User: The target is a bacterial TfoX N-terminal domain-containing protein, possibly just one domain of it, and the binder is a nanobody.

Target: MAPKHDGFRDFVLDQLNGLPGLTHRAMFGGYGLYCGRVFFGIIHKGRLYFKTNAATAPRYREREMKRFRPNAKQTLNTYYEVPVDVLEDAGELTIWAQQASNL

Starting nanobody: QVQLVESGGGLVQAGGSLRLSCAASGFTYRVWRMEWYRQAPGKEREGEKLARINGHGTRYADSVKGRFTISRDNAKNTVYLQMNSLKPEDTAVYYCNVFSLGSSGLSADYWGQGTQVTVSA

Structure prediction before any mutation:
């Protein structure tokens, strides 16, 4: 019998190993990501979402990324899925995470 | 279809060594991380993560650091766990785990069947 595990969460944490102050907490069937006390990201059902504002959201939308929907009736308008090419590049992912944590 | 097959377990006296192998086949997505876990008798809810190897390097649990070494052979699509200075406390079923991620962002964890390691006093 295999042990309990969340491989995507672990992958994201490994990619962000260089982000100081990163913590995670269970939330809504996934995880919330914090830099210090700042909630900036969400891991949910194998996808990663970062907080955005009016200045940063366009780069997600031009990549056709969708907003986070925790269920069929709710959308968190300021959280967008991180593109897979960014997710796979630890340096770039860290830059995007730092920006999300500073909004 | 993806398969992970562990081998190399068995009975060994304390102070001895074993080398576990995990042969992977059938992957269609990129493999980003390979890991070894163990589950001791009576601790069925909790696997202990022992060692991980990925593009950033290796990491070990404190309980095995200095005694165990994870490595991989990409040509054989195989990950290894060299276990030295074995103790009775290392008795467990050992599992490998592989994390993969596709270009669409779909991800999956794969687990082997486990291989028994028994360390006698």
């Amino acid at each position: 019998m295999a042990p309990k595990h969340d491989g995507f969460r672990d992958f994201v944490l490994d990619q962000l190993n260089g982000l100081p102050g990163l913590t995670h907490r269970a939330m809504f069937g996934g995880y919330g990501l914090y830099c210090g006390r700042v909630f900036f990201g969400i891991i949910h059902k194998g996808r990663l979402y970062f907080k955005t504002n009016a200045a940063t959201a366009p780069r997600y939308r031009e990549r056709e990324m969708k907003r986070f929907r925790p269920n069929a009736k709710q959308t968190l308008n300021t959280y967008y899925e991180v593109p897979v090419d960014v997710l796979e590049d630890a340096g770039e992912l860290t830059i995007w995470a730092q920006q999300a944590s500073n909004l | 279809q993806v398969q992970l097959v562990e081998s190399g377990g068995g009975l060994v006296q304390a102070g001895g060594s074993l080398r576990l192998s995990c042969a992977a086949s059938g992957f269609t997505y990129r493999v980003w991380r390979m890991e070894w876990y163990r589950q001791a008798p009576g601790k069925e809810r909790e696997g202990e993560k022992l060692a991980r190897i990925n593009g950033h390097g290796t990491r070990y649990a404190d309980s095995v650091k200095g005694r165990f070494t994870i490595s991989r052979d990409n040509a054989k699509n195989t990950v290894y766990l060299q276990m030295n200075s074995l103790k009775p406390e290392d008795t467990a079923v050992y599992y490998c785990n592989v994390f993969s991620l596709g270009s669409s962002g779909l991800s999956a964890d794969y687990w082997g069947q486990g291989t028994q390691v028994t360390v006698s006093a």

What is the site like?

Expert: It centres on the target's helical F8, F11, V84 and L87, bordered by acidic D10, D14 and E88, with H5 on a loop. All structures and binding effects here are computed, not measured.

The nanobody rests W32, F99 and L101 on the hydrophobic patch. Numbering runs sequentially along each chain rather than by an antibody scheme, and edits are always to the binder.

User: In CDR3, S104 makes a backbone hydrogen bond to target R47, and S107 grazes target F8 and G46. Is S104Q/S107N predicted to bind worse than the start?

Expert: Yes, it is modelled as worse. N107 packs against target F8 and bonds to the G46 backbone, but Q104 loses the R47 bond, which may outweigh those gains.

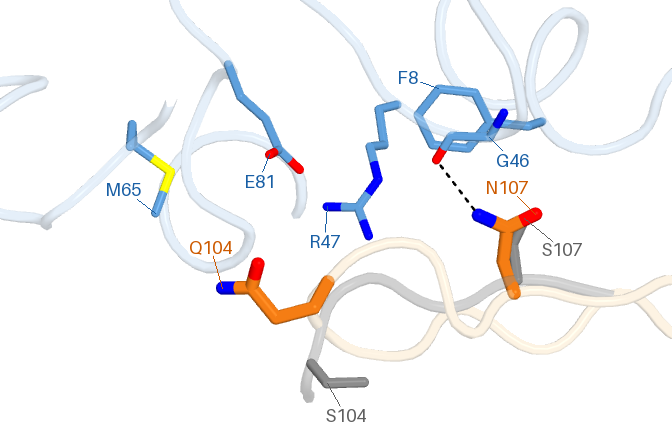
S104Q/S107N near target F8, G46 and R47, with old side chains gray, new ones orange and target residues blue. Only one of the repeated predictions is pictured each time, with dashes for its possible hydrogen bonds; the description keeps to bonds found in a majority of the models.

User: Framework G47 brushes target P3, R52 in CDR2 salt-bridges target D14, and L101 in CDR3 covers target F11, V84, L87 and E88. How does predicted affinity change with G47L/R52S/L101F?

Expert: It falls sharply. No reliable complex emerges, so no single edit can be blamed.

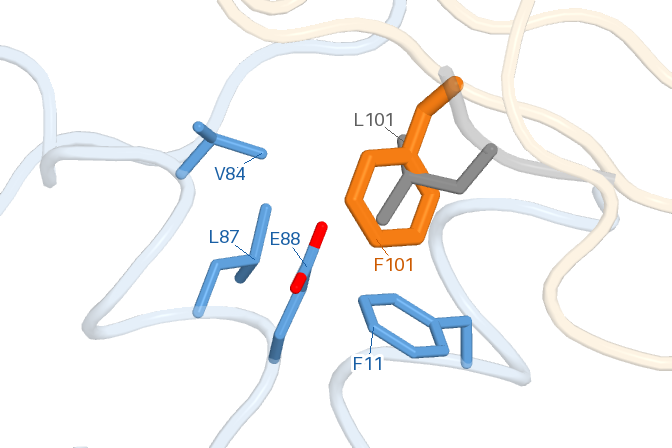
L101F beside target F11, V84, L87 and E88.

User: Framework K49 salt-bridges target D10, while D109 in CDR3 hydrogen-bonds to target H5 and the G7 backbone. Does G47H/K49Q/D109Y strengthen, weaken or preserve binding?

Expert: It weakens it greatly, by this estimate. Losing those polar links may contribute, but the mutant's placement is too uncertain to tell.

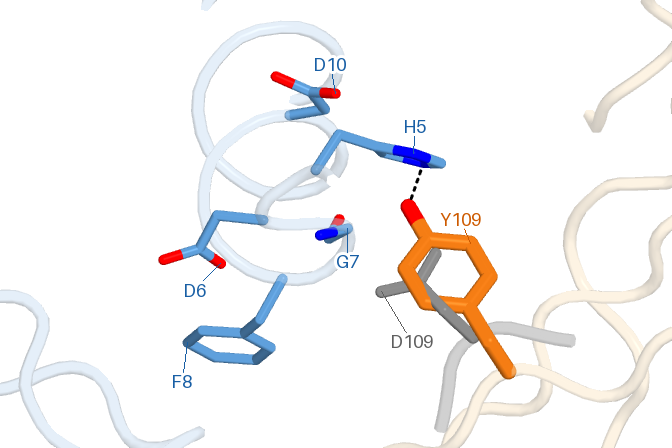
D109Y near target H5, G7 and D10.

User: N97 in CDR3 only just reaches target H5. Is N97S a gain-of-affinity edit?

Expert: No, it greatly reduces predicted affinity and leaves no dependable binding mode. So faint a contact does not explain this; the residue may help shape CDR3.

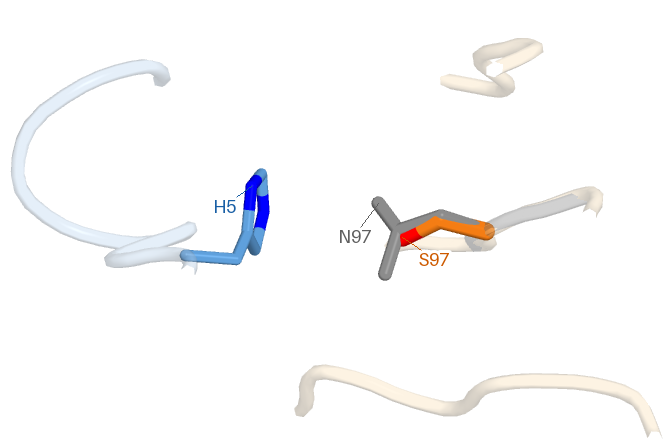
N97S laid onto the earlier pose, beside target H5.

User: G105 in CDR3 skims target G46, R47 and V84. Is G105N favourable or unfavourable?

Expert: Unfavourable, in the prediction, although N105 leans on target R47 and binder R30 gains a salt bridge to target E88. The loop may need glycine's flexibility.

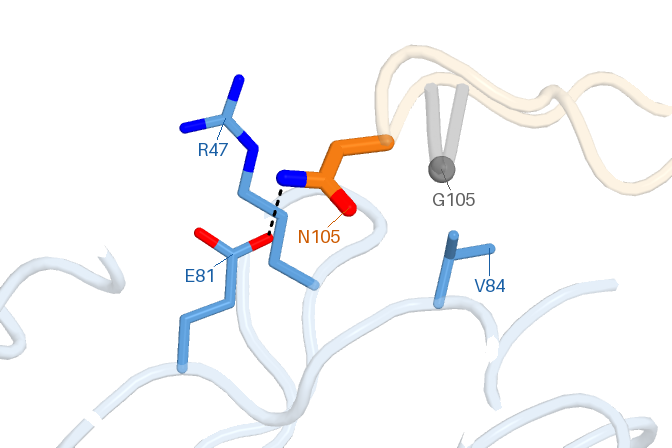
G105N near target R47, E81 and V84.

User: What impact does G47V alone have, at the framework glycine bordering target P3?

Expert: Predicted binding strength decreases. V47 presses on P3, but binder Y37 stops packing against target H5 and binder N54 loses its hydrogen bond to target D14. The added bulk perhaps shifts the nanobody.

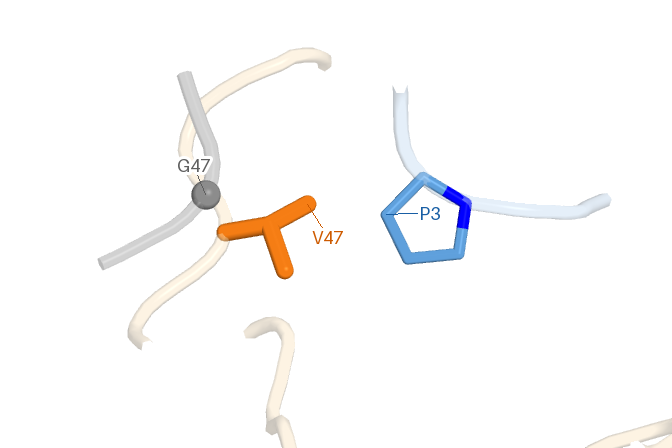
G47V beside target P3.

User: R52H/N97A/S103F changes the partners of target D14 and H5, plus a CDR3 serine grazing target V84. Is it worse than the current lead, still the starting design?

Expert: Yes, it is predicted to be far worse. Without a credible complex, the cause stays unclear.

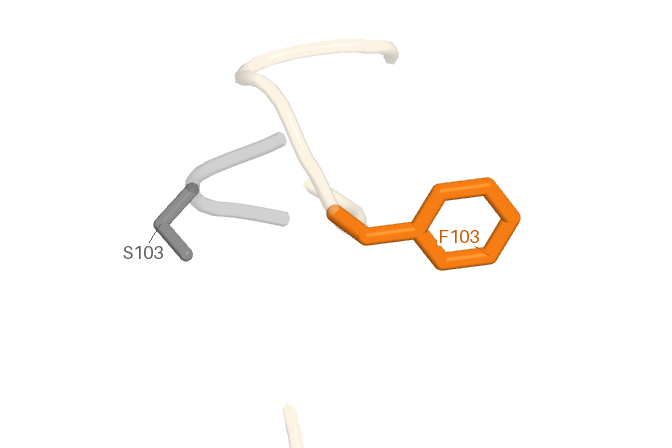
S103F laid onto the earlier pose, with no target residue near enough to draw.

User: Describe the change in predicted affinity from R52G, which removes the arginine paired with target D14.

Expert: It falls steeply. G52 makes no lasting contact, and although binder R59 takes over the salt bridge, binder Y37 loses its packing against target H5. Glycine may leave CDR2 too loose.

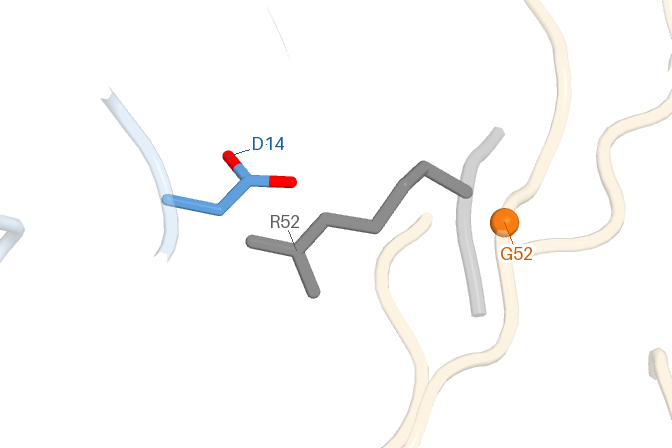
R52G near target D14.

User: R52V replaces the same arginine. What is your best estimate of its effect on binding?

Expert: It strengthens binding, by this estimate, and becomes the current lead. V52 has no stable target contact either, and binder R59 again pairs with target D14. Binder R33 now packs against target D10, while binder S104 loses its bond to target R47. Since glycine also allows the R59 bridge, the difference may be that compact, branched valine supports the surrounding structure.

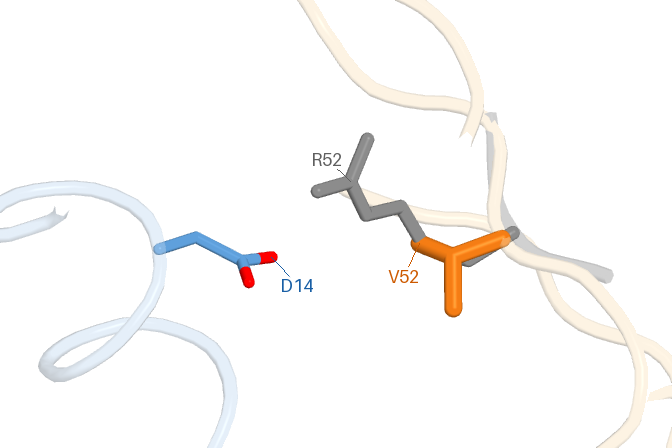
R52V near target D14.

User: On that lead, G47 still brushes target P3, and S100 in CDR3 has no consistent partner. Is G47V/S100T a gain-of-affinity mutant?

Expert: Yes, predicted affinity improves, and both edits carry forward. V47 merely grazes target M1 and T100 stays unengaged, so contacts do not explain it. G47V alone hurts the starting design, suggesting that T100 or the V52 background matters.

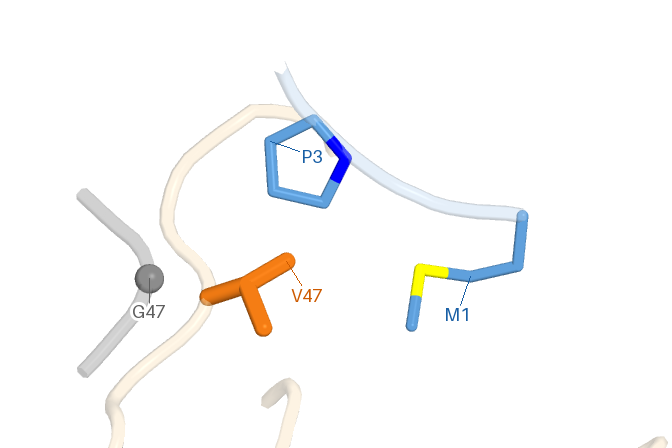
G47V near target M1 and P3.

User: K49 pairs with target D10, and L101 rests on target F11 and L87. State whether K49Y/L101K is favourable for binding.

Expert: It is computed to be strongly unfavourable, with no trustworthy pose. A charge on the hydrophobic patch and a lost salt bridge are both plausible costs.

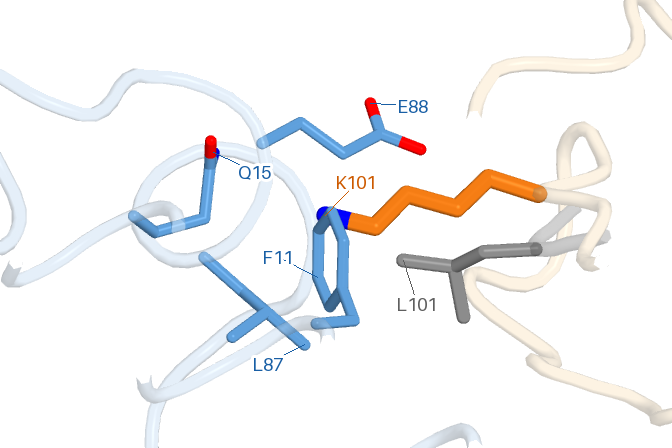
L101K laid onto the earlier pose, near target F11, Q15, L87 and E88.

User: N97 lightly touches target H5, as S103 does target V84 and E88. Identify the impact of N97L/S103Y.

Expert: Modelled binding strength decreases greatly. L97 and Y103 settle against H5 and V84 respectively, but binder R33 loses its packing with target D10 and F11, and binder H56 its bond to the target D14 backbone. Extra bulk in CDR3 may displace the other loops.

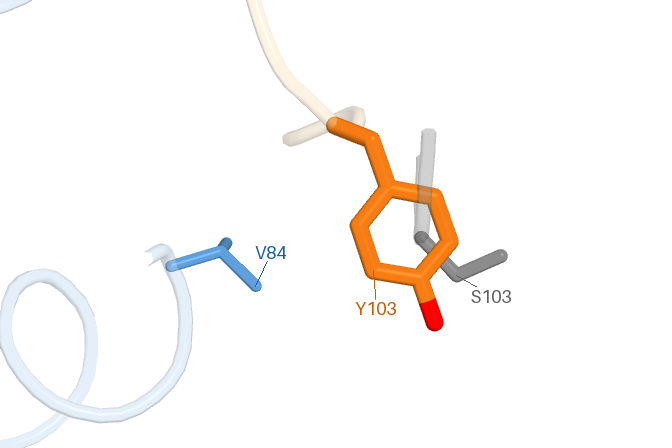
S103Y beside target V84, with the old binder laid onto the new pose.

User: G102 and S103 in CDR3 both skim target V84 and E88. Is G102K/S103W worse than the current lead?

Expert: Yes, far worse by prediction. K102 finds no steady partner, W103 hardly reaches V84, and binder R33 comes off target F11. Binder L101 gains contact with target E88, but the larger side chains seem to add little themselves.

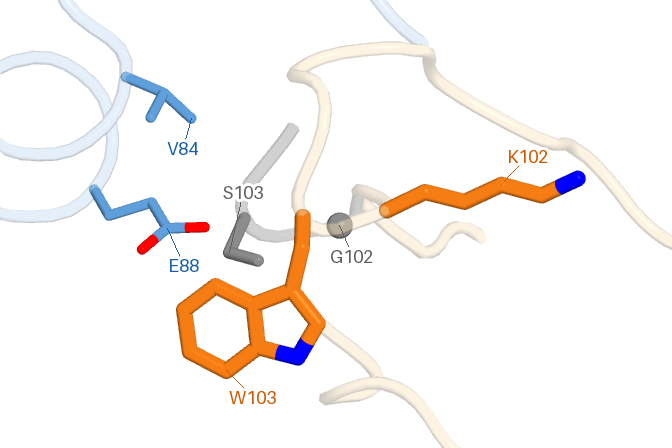
G102K/S103W near target V84 and E88.

User: K49Y/A51S replaces the lysine bridging to target D10 and a CDR2 alanine with no regular contact. What happens to predicted affinity?

Expert: It drops a long way. Neither new residue engages the target, and binder R33 loses its hold on target D10, F11 and D14. New CDR3 contacts apparently cannot make up for that.

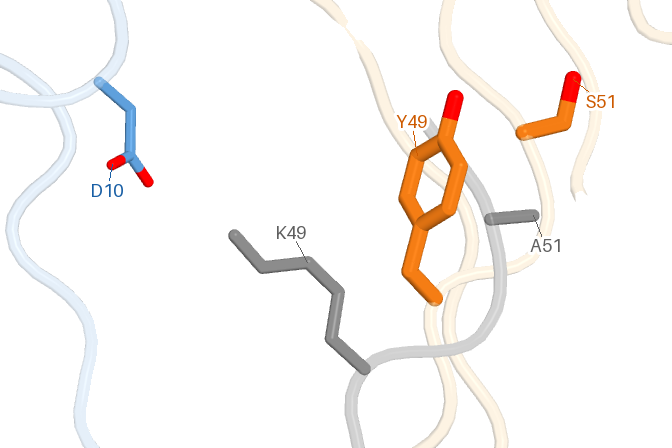
K49Y/A51S near target D10.

User: K49 pairs with target D10, N97 grazes target H5, and D109 bonds to target H5 and G7. Would K49H/N97H/D109N strengthen, weaken or preserve binding?

Expert: Strengthen it, by this estimate, and all three edits join the current lead. H97 packs against and hydrogen-bonds to target H5, N109 also rests on H5, and binder Y37 gives up its bond there. H49 has no steady contact, so the D10 bridge is dispensable here. A better fit around H5 may be the reason, though the edits' contributions are not separated.

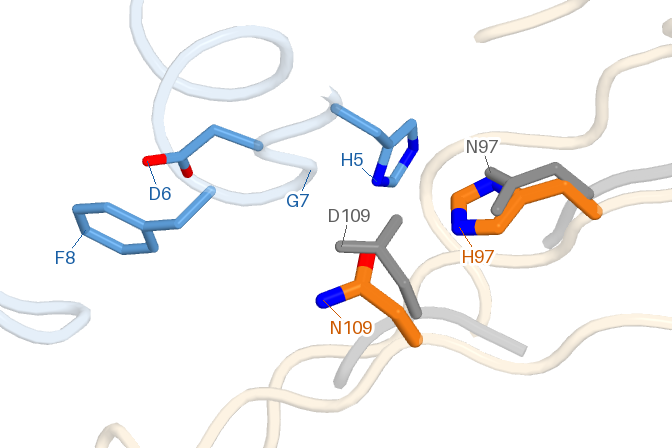
N97H/D109N near target H5, G7 and F8.

User: N109 now lies against target H5. Is the reversal N109D a gain-of-affinity edit?

Expert: No, predicted affinity is about unchanged, so N109 stays. D109 regains the bond to the target G7 backbone while binder H97 loses its bond to H5, possibly an even trade.

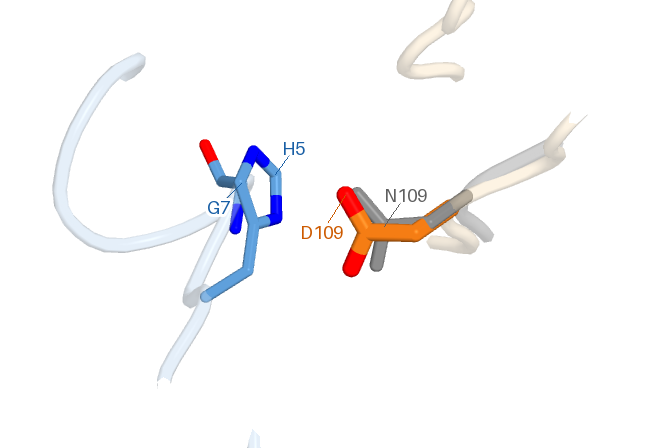
N109D near target H5 and G7.

User: In CDR3, H97 holds target H5, F99 covers target G7, F8 and F11, and L101 meets target F11, V84 and L87. Is H97Q/F99T/L101M favourable or unfavourable?

Expert: Very unfavourable, as modelled, with no convincing complex. Threonine probably cannot replace an aromatic ring on this patch, but any of the edits could contribute.

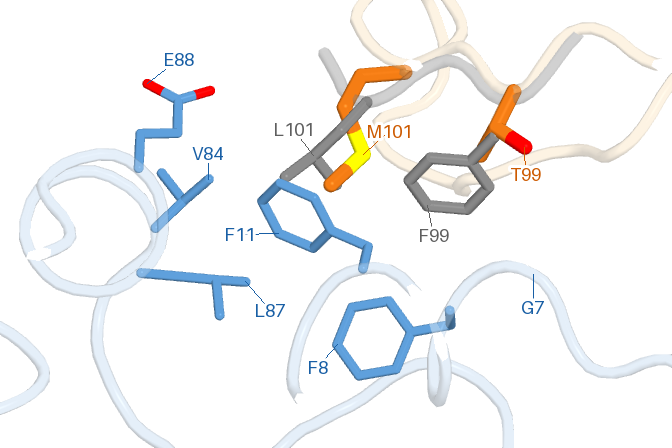
F99T/L101M laid onto the earlier pose, near target F8, F11, V84 and L87.

User: N54 in CDR2 hydrogen-bonds to target D14, as H97 does to target H5. How does N54H/H97P affect binding strength?

Expert: It is expected to decrease sharply, and the binding mode is unresolved. Both bonds are at risk, and proline may distort the base of CDR3.

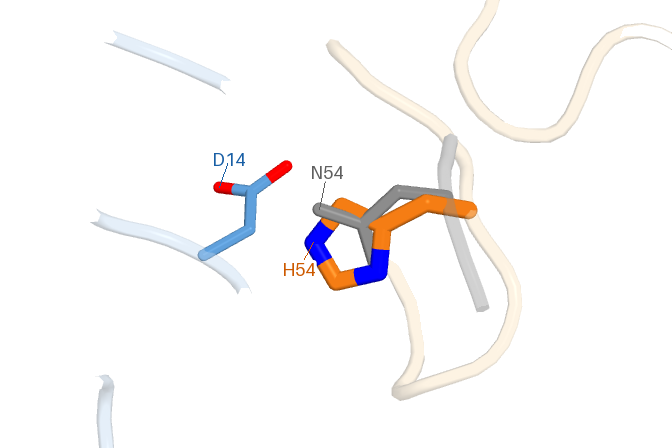
N54H laid onto the earlier pose, beside target D14.

User: V47 brushes target P3, and S107 skims target F8 and G46. Is V47Y/S107M worse than the current lead?

Expert: Yes, predicted binding is much worse. Crowding is possible, but there is no reliable structure to check.

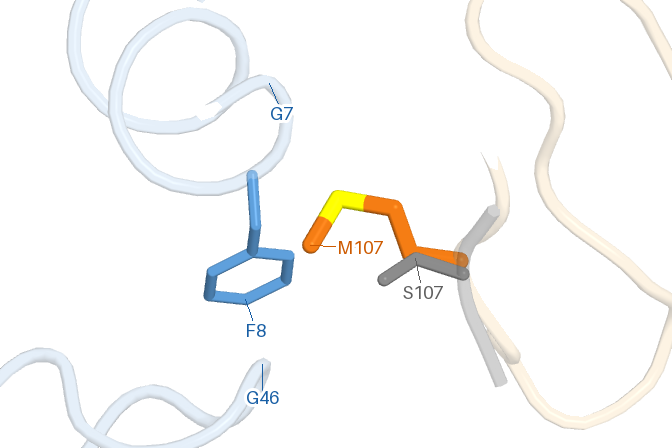
S107M laid onto the earlier pose, near target G7, F8 and G46.

User: Which design is best overall?

Expert: The one carrying G47V/K49H/R52V/N97H/S100T/D109N. It is predicted to bind far better than the start, with a confidently modelled interface.

Final nanobody: QVQLVESGGGLVQAGGSLRLSCAASGFTYRVWRMEWYRQAPGKEREVEHLAVINGHGTRYADSVKGRFTISRDNAKNTVYLQMNSLKPEDTAVYYCHVFTLGSSGLSANYWGQGTQVTVSA

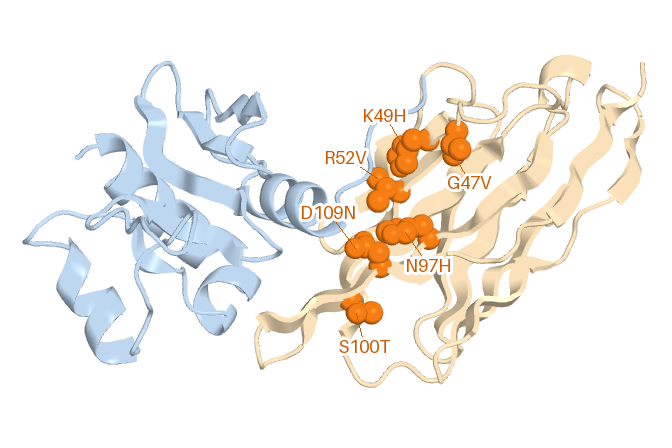
The final complex, with the target pale blue, the binder pale orange and side chains that differ from the start as orange spheres.

User: What does this target want from a binder?

Expert: The predictions favor a hydrophobic centre, with the binder's aromatic W32 and F99 and aliphatic L101 gathered around target F11. Beside it, they favor positive and polar side chains: binder R33 and R59 salt-bridge target D14, while binder N54 and H56 hydrogen-bond to target D14 and Q15 respectively. Target H5 is held by binder H97, W111 and N109, with aspartate doing about as well at 109.

Binder positions with little direct contact matter too. Valine is preferred to arginine or glycine at 52, whereas V47, T100 and H49 are supported only in combination.

The predictions argue against glycine at binder position 52, serine at 97 and asparagine at 105. Mutants that replace F99 or L101, put tyrosine at 49, or enlarge 102 to 104 or 107 also fare poorly, though each carries several edits. A new contact is no guarantee of better predicted binding, especially when it loosens the hold on the target helix bearing D10, F11 and D14.